Reshaping a minibinder for a shikimate dehydrogenase family protein

The surface this binder covers is mostly helical, a patch of leucine, valine, alanine and isoleucine side chains accompanied by polar groups and by aromatic rings from nearby loops. It belongs to a shikimate dehydrogenase family protein from Acidaminococcus. Every structure here, and every gain, loss or tie, is computed rather than measured.

Target sequence: MGFDRMLQAAGISLTGKRVTVLGNGGAAKAVLQVVADRKAETVQILSRHPQQAKESLQHFLAQRPDARVRLYAEAQPGSQVVINTTPVGMFPKVGVSPVPADFTVGAEAAVDIIYNPREPQFLADARKNGAKTCNGLYMLVAQAVVSEEIWQGKALDPALIPAIMKQLEETFHG

Starting minibinder, 65 residues: HETERERVERYARELLRLAETTDDPDELLREFIANRILEATEPNPELREIYREVREAFEEVLRRH

Here is the predicted structure of the unmutated complex.
Amino acid sequence: MGFDRMLQAAGISLTGKRVTVLGNGGAAKAVLQVVADRKAETVQILSRHPQQAKESLQHFLAQRPDARVRLYAEAQPGSQVVINTTPVGMFPKVGVSPVPADFTVGAEAAVDIIYNPREPQFLADARKNGAKTCNGLYMLVAQAVVSEEIWQGKALDPALIPAIMKQLEETFHG
Amino acid sequence: HETERERVERYARELLRLAETTDDPDELLREFIANRILEATEPNPELREIYREVREAFEEVLRRH
């Protein structure tokens, strides 16, 4: 998964940070593995079904027994990095967010795996609150670069990811 | 015995046909990204130019979606 590569390219660090992950599906599992590998200070996982989420995420929770799985209504504020892995806000049901607009007040970064729309409501709210934002296009580009590194058997220039993102942004804004 | 240039030209023709015939914007996006990486990592300037032409065709199609 290119999530870790995306974080590096965007200049987002999880090490020693308070992190919230939204959702408990397959994308959440992959994201949480990176969160654990980078040694986040605290981990909060928001789910509509906390008991099902604990079962689904038991491998991660064995690595981080201090992680807290909560209902959205019980979410604790103050995370520095907030990562959406749910389809909430994805086309065609745009204009909705899995969390209240003020949840990302004070956050340094917000990441959404959604790439259509390019700015889901979750990221729009976070940008207005002053957070750095990354959508799922960034992750798609990072994953493609990782795949090419495997095919070529060597590391590619880290600047390639932001360069491709710039061209994609120009294409979609032109 | 297909040369490297002939292989790249064949792939470029196939991708350009895809750009003109597919209605799937996610497929176009994935192929655009893959092609852009090939362009960025190709050391041969003649082959790199072929990838650039494909990129420009995909950019035009993506703007329509």

Below, residues numbered above 100 are the target's, and the rest are the binder's. The binder's second helix makes most of the starting interface, laying Leu29, Phe32, Ile33 and Ile37 across the nonpolar patch, while its third helix rests against target Thr171. Each step makes substitutions in the best design so far and is judged against it.

Problem: Is binding lost with R36K/R55I?

Solution: No, it is predicted to be preserved, though a tie is not carried forward. Lys36, long and positively charged like arginine, keeps the contact with target Ile164 and the hydrogen bond to Gln167. On the third helix, Arg55 only grazes Gln167, so little seems to be lost when Ile55 makes no lasting contact.

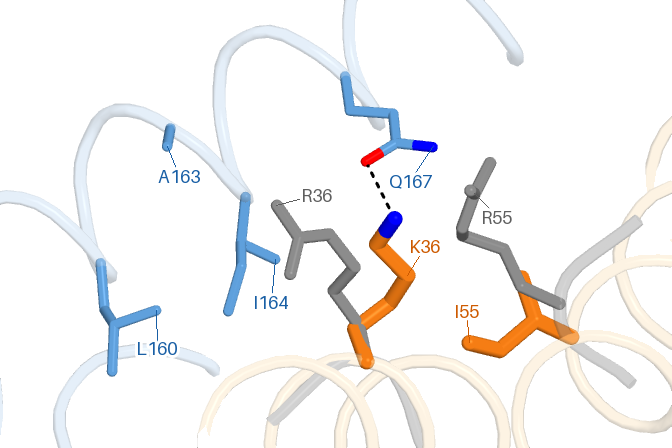
R36K/R55I near target Ile164 and Gln167, with old side chains in gray, new ones in orange and target residues in blue. These views use one predicted model apiece and draw its polar contacts as dashes; a bond that most other predictions lack is treated as absent in the text.

Problem: Does I37M/L62V reduce the binder's affinity for the target?

Solution: Yes, predicted affinity decreases. Ile37 sits among target Ala144, Val145, Glu148 and Ile164, and Leu62 leans on Thr171. The variant cannot be placed reliably, so its contacts are unknown. Flexible methionine may fit less well than branched isoleucine, but shortening residue 62 could matter too.

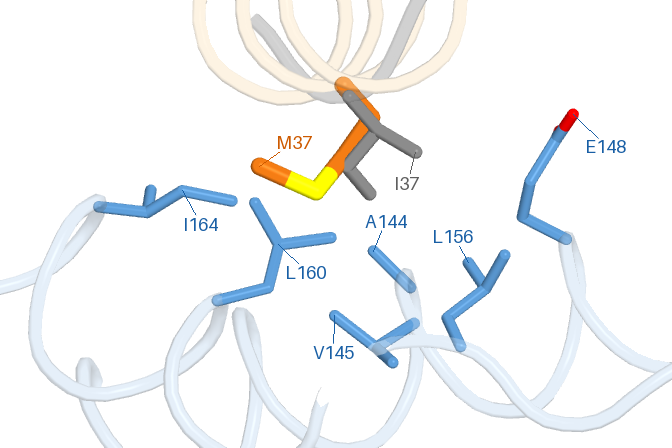
I37M laid onto the earlier design's pose, beside target Ala144, Val145, Glu148 and Ile164.

Problem: Does I37F/R55H make this a weaker binder?

Solution: Yes, it is predicted to be far weaker, and no trustworthy bound arrangement emerges. Since Arg55 hardly reaches the target and has already been replaced without evident cost, suspicion falls on Phe37, whose ring may be too bulky for the space beside Ala144 and Val145.

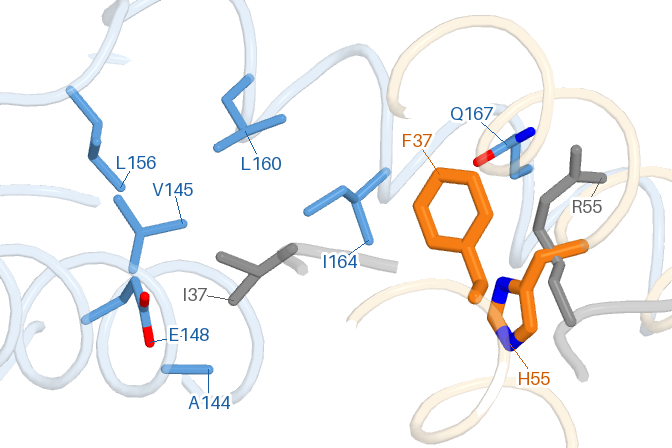
I37F/R55H laid onto the earlier design's pose, with target Ala144, Val145, Glu148 and Gln167.

Problem: Assuming the L29I variant were built, would it beat the best design so far?

Solution: Most likely, yes, and by a large predicted margin. Leu29 touches target Tyr115, Leu137, Leu140, Leu168 and Phe172, whereas Ile29 keeps only the aromatic partners, Tyr115 and Phe172. Moving the side chain's branch closer to the backbone may let the helix settle more comfortably, though the contacts alone do not explain the gain. L29I is carried forward.

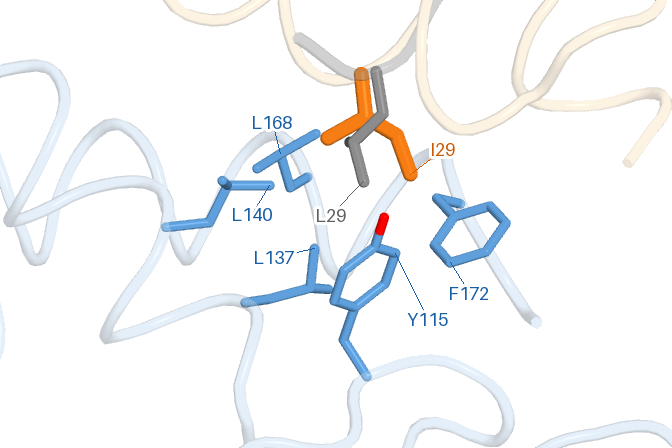
L29I among target Tyr115, Leu137, Leu140, Leu168 and Phe172.

Problem: Is binding lost with I29L/L47I?

Solution: Yes, modelled binding declines. Leu29 recovers its old contacts with the target's leucines, and the binder shifts. Residue 47, on the third helix, has no stable contact in either form. Together with the previous step, this suggests that fit at position 29 matters more than reach.

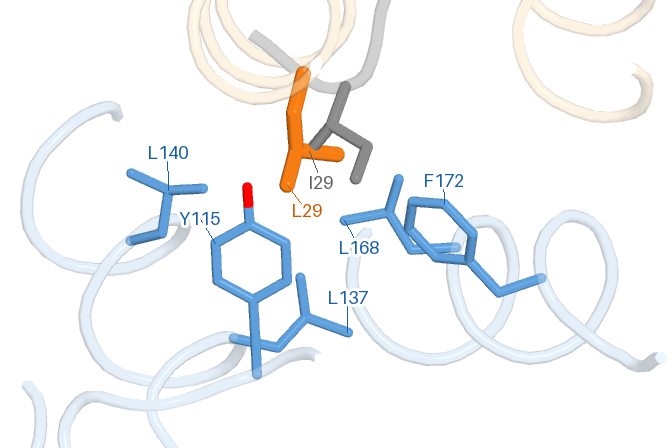
I29L among target Tyr115, Leu137, Leu140, Leu168 and Phe172.

Problem: Does F32L/I37L reduce affinity for the target?

Solution: Yes, computed affinity drops sharply, and the binder changes position. Phe32 lies against target Gln167 and Leu168, while Leu32 meets Leu168 and Phe172. Leu37 keeps Ala144 and Val145 but trades Glu148 and Leu160 for Ile164. Both substitutions stay hydrophobic, so shape is the likely issue, although their effects cannot be separated.

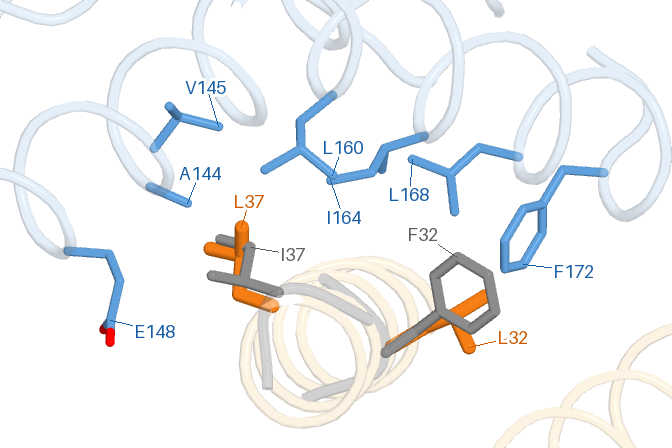
F32L/I37L with target Ala144, Val145, Ile164, Leu168 and Phe172.

Problem: Does D26W/I33M make this a weaker binder?

Solution: Yes, much weaker in the prediction. Trp26 touches target Tyr115, as Asp26 does. Met33 retains the contacts of Ile33 with Leu140, Val141 and Leu168 and extends to Ala144, while the binder moves. Either larger side chain could be nudging the helix out of place.

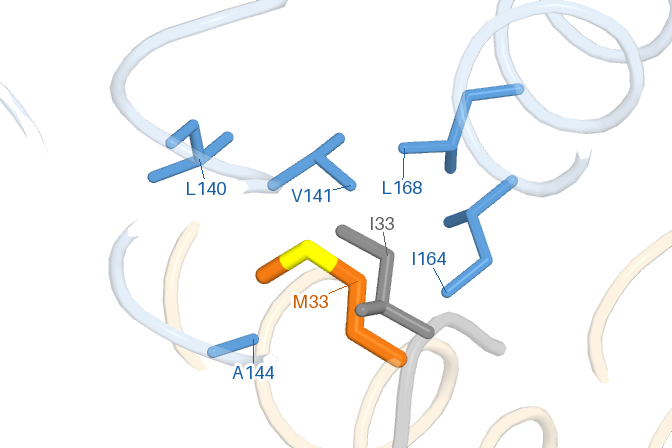
I33M beside target Leu140, Val141, Ala144 and Leu168.

Problem: Assuming the I29L/I37M variant were built, would it beat the best design so far?

Solution: Probably not; it is expected to fall far short. It alters both the contact of Ile29 with the target's aromatic rings and the seat of Ile37 by Ala144 and Val145, and no dependable pose results. Leucine at 29 is already disfavored, and the larger loss here than with I29L/L47I suggests that Met37 adds its own cost.

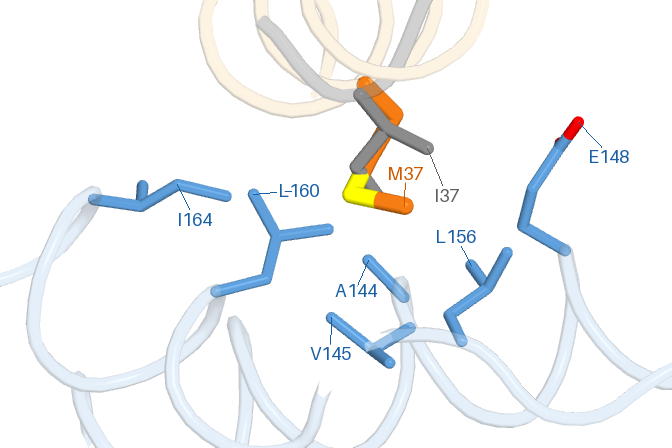
I37M with target Ala144, Val145, Glu148 and Leu160.

Problem: Is binding lost with I37T/R55L?

Solution: Yes, predicted binding declines steeply, leaving the binder's placement uncertain. Threonine branches like isoleucine, but it is smaller and would bring a hydroxyl into the largely nonpolar site by target Ala144, Val145 and Leu160. That seems a likelier cause than losing the glancing contact between Arg55 and Gln167.

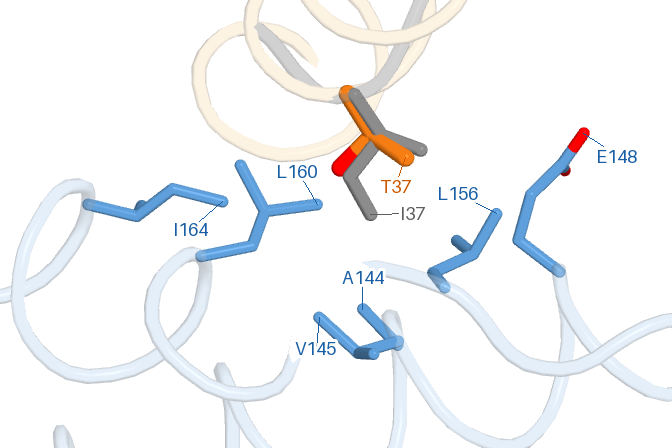
I37T laid onto the earlier design's pose, near target Ala144, Val145, Glu148 and Leu160.

Problem: Does R36Q/T41M reduce the binder's affinity?

Solution: Yes, predicted affinity decreases greatly, and the new contacts cannot be read with confidence. Arg36 lies along target Ile164 and hydrogen bonds to Gln167, while Thr41, further along the second helix, touches Leu156. Glutamine gives up length and charge, and methionine adds bulk. Either might be responsible.

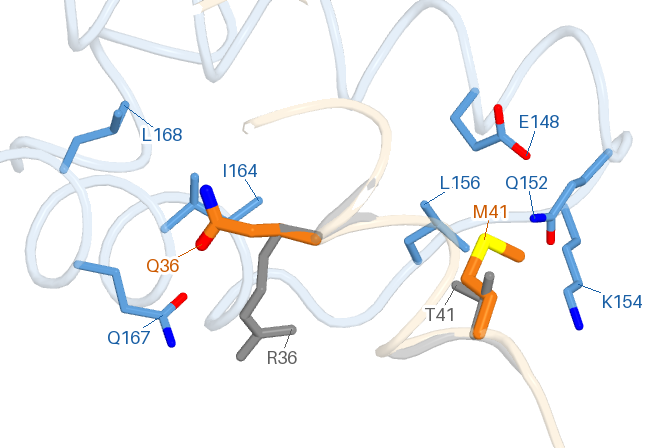
R36Q/T41M laid onto the earlier design's pose, with target Gln152, Leu156, Ile164 and Gln167.

Problem: Does F32E/H65V make this a weaker binder?

Solution: Yes, it is modelled as weaker. Where Phe32 covers target Gln167 and Leu168, Glu32 only brushes Leu168, and a carboxylate is plausibly a poor partner for leucine. At the binder's tail, Val65 loses the contact His65 makes with Phe172. The binder shifts, and Arg36 gains contact with Leu168 and a hydrogen bond to Thr171, apparently without making up the difference.

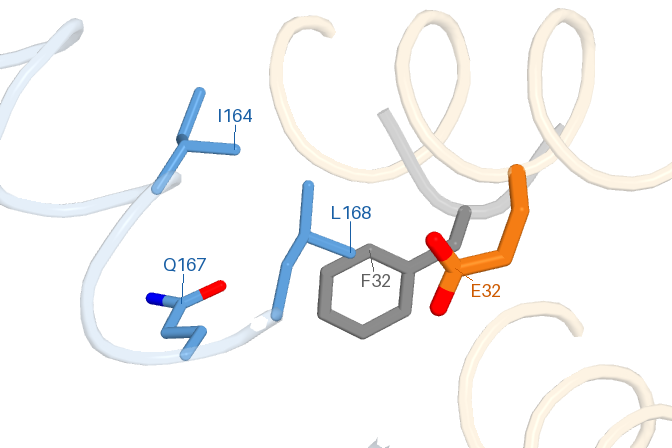
F32E beside target Ile164, Gln167 and Leu168.

Problem: Assuming the P25L/D26E variant were built, would it beat the best design so far?

Solution: Most likely, yes, as predicted binding improves. Pro25, early in the second helix, has no lasting contact, but Leu25 reaches the target's loop residues Tyr115, Asn116 and Phe172. Glu26, a carbon longer than aspartate, stays against Tyr115 and adds a hydrogen bond to it. Either the nonpolar cover or the longer polar reach could help, and both substitutions are carried forward.

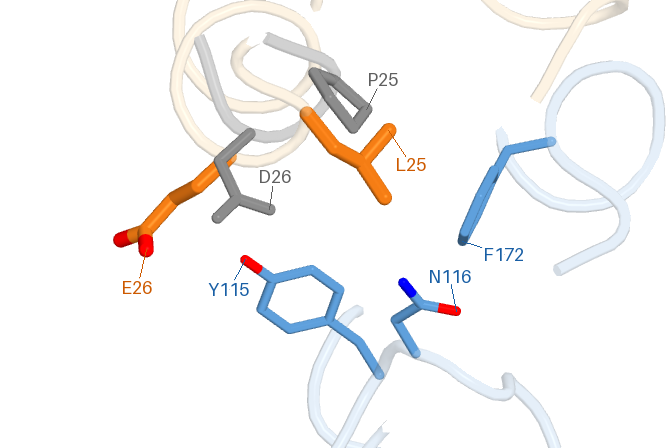
P25L/D26E with target Tyr115, Asn116 and Phe172.

Problem: Is binding lost with T41V/E59I?

Solution: Yes, computed binding declines. Val41 meets target Leu156 just as threonine does, but has no hydroxyl to offer nearby Gln152. Ile59 scarcely reaches Thr171, where Glu59 rests. Elsewhere, Leu25 loses Asn116 and His65 loses Phe172, so the cost may be spread around the interface.

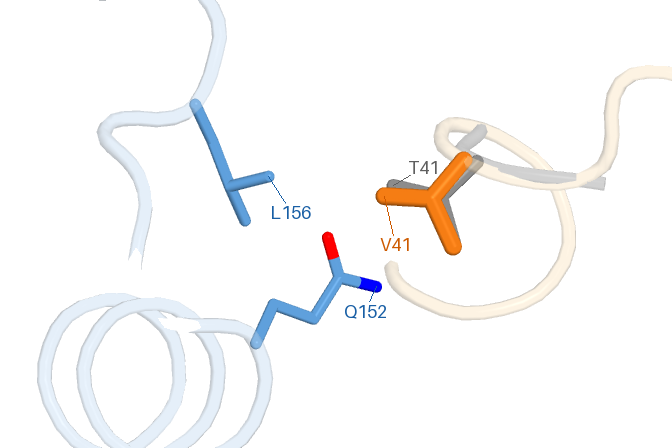
T41V beside target Gln152 and Leu156.

Problem: Does E26A/E59D reduce affinity for the target?

Solution: Yes, affinity is predicted to decrease. Ala26 loses the hydrogen bond and most of the contact with target Tyr115. Asp59 still meets Thr171, and Thr41 gains a hydrogen bond to Gln152. Both side chains get shorter, and this step cannot tell which change is the costly one.

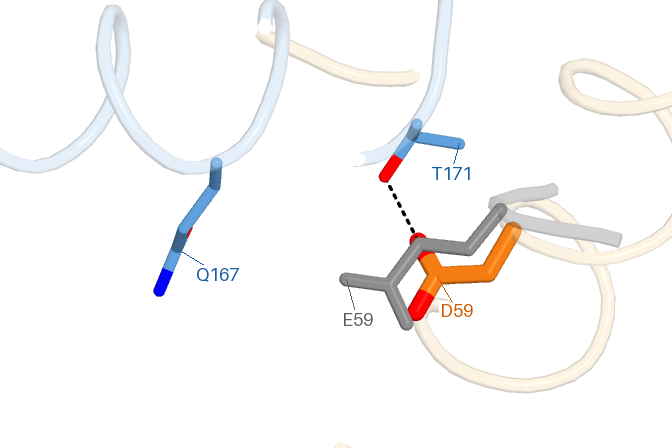
E59D beside target Gln167 and Thr171.

Problem: Does E59S make this a weaker binder?

Solution: No, predicted binding is about unchanged, and Glu59 stays. Serine keeps the contact with target Thr171, while Ile29 picks up Leu168 and the backbone of Arg63 hydrogen bonds to that of Thr171. A negative charge at position 59 therefore appears dispensable.

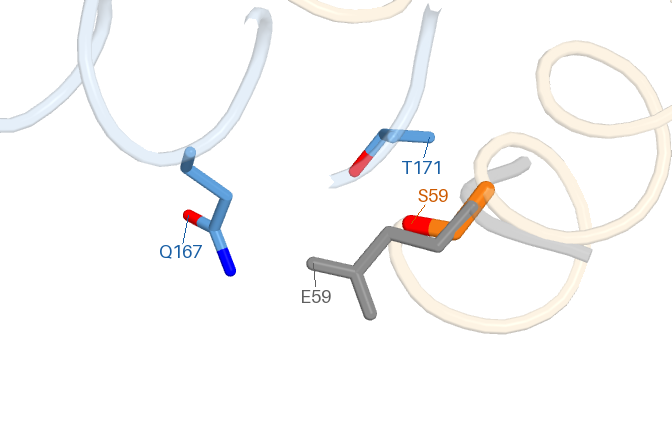
E59S beside target Gln167 and Thr171.

Problem: Assuming the L28A/A34L variant were built, would it beat the best design so far?

Solution: Most likely, yes; it is predicted to bind better. On the second helix, residue 28 stays off the target either way, while Leu34 reaches Glu148, which Ala34 does not. Leucine may be covering the nonpolar stem of that glutamate. Hydrogen bonds also form from Thr41 to Gln152 and from Glu59 to Thr171, although Arg63 lets go of Thr171. The gain belongs to the pair, and both are carried forward.

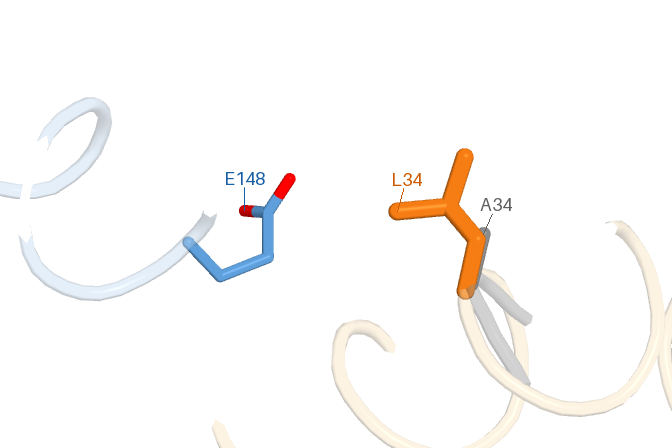
A34L beside target Glu148.

Problem: Is binding lost with E26R?

Solution: No, it is expected to be preserved, and Glu26 stays. Arg26 reverses the charge, gives up the hydrogen bond and only skims target Tyr115. That bond thus seems inessential here, which cautions against using it to explain the earlier results at position 26.

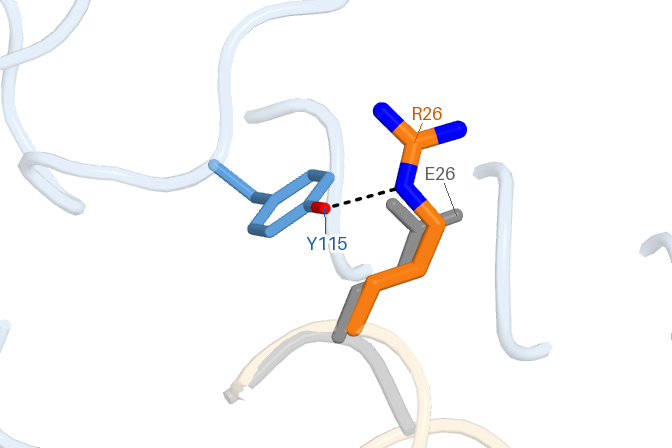
E26R beside target Tyr115.

The best design overall carries P25L/D26E/L28A/L29I/A34L. It is predicted to bind far better than the starting design, with a confidently modelled interface.

Final sequence: HETERERVERYARELLRLAETTDDLEEAIREFILNRILEATEPNPELREIYREVREAFEEVLRRH

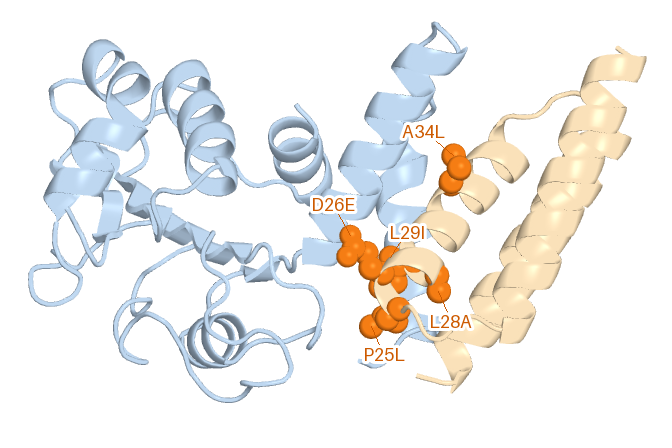
The whole final complex, with the target in pale blue, the binder in pale orange and side chains that differ from the start as orange spheres.

Against this target, the predictions favor a helix with a precisely shaped hydrophobic face. The clearest preference is isoleucine over leucine at binder position 29, next to target Tyr115, Leu137 and Phe172. Paired substitutions support keeping aromatic Phe32 over Gln167 and Leu168, branched Ile33 against Leu140 and Val141, and Ile37 by Ala144 and Val145. Leucines at 25 and 34, each part of a favorable pair, extend that face toward Asn116, Phe172 and Glu148.

Around this core, the predictions favor a long positive side chain at 36 to hydrogen bond with Gln167, threonine at 41 by Gln152 and Leu156, and glutamate or serine at 59 against Thr171. Position 26 accepts glutamate or arginine. The things to avoid, judging from variants with paired changes, are methionine, phenylalanine, leucine or threonine at 37, loss of the ring at 32, and methionine at 33 or 41.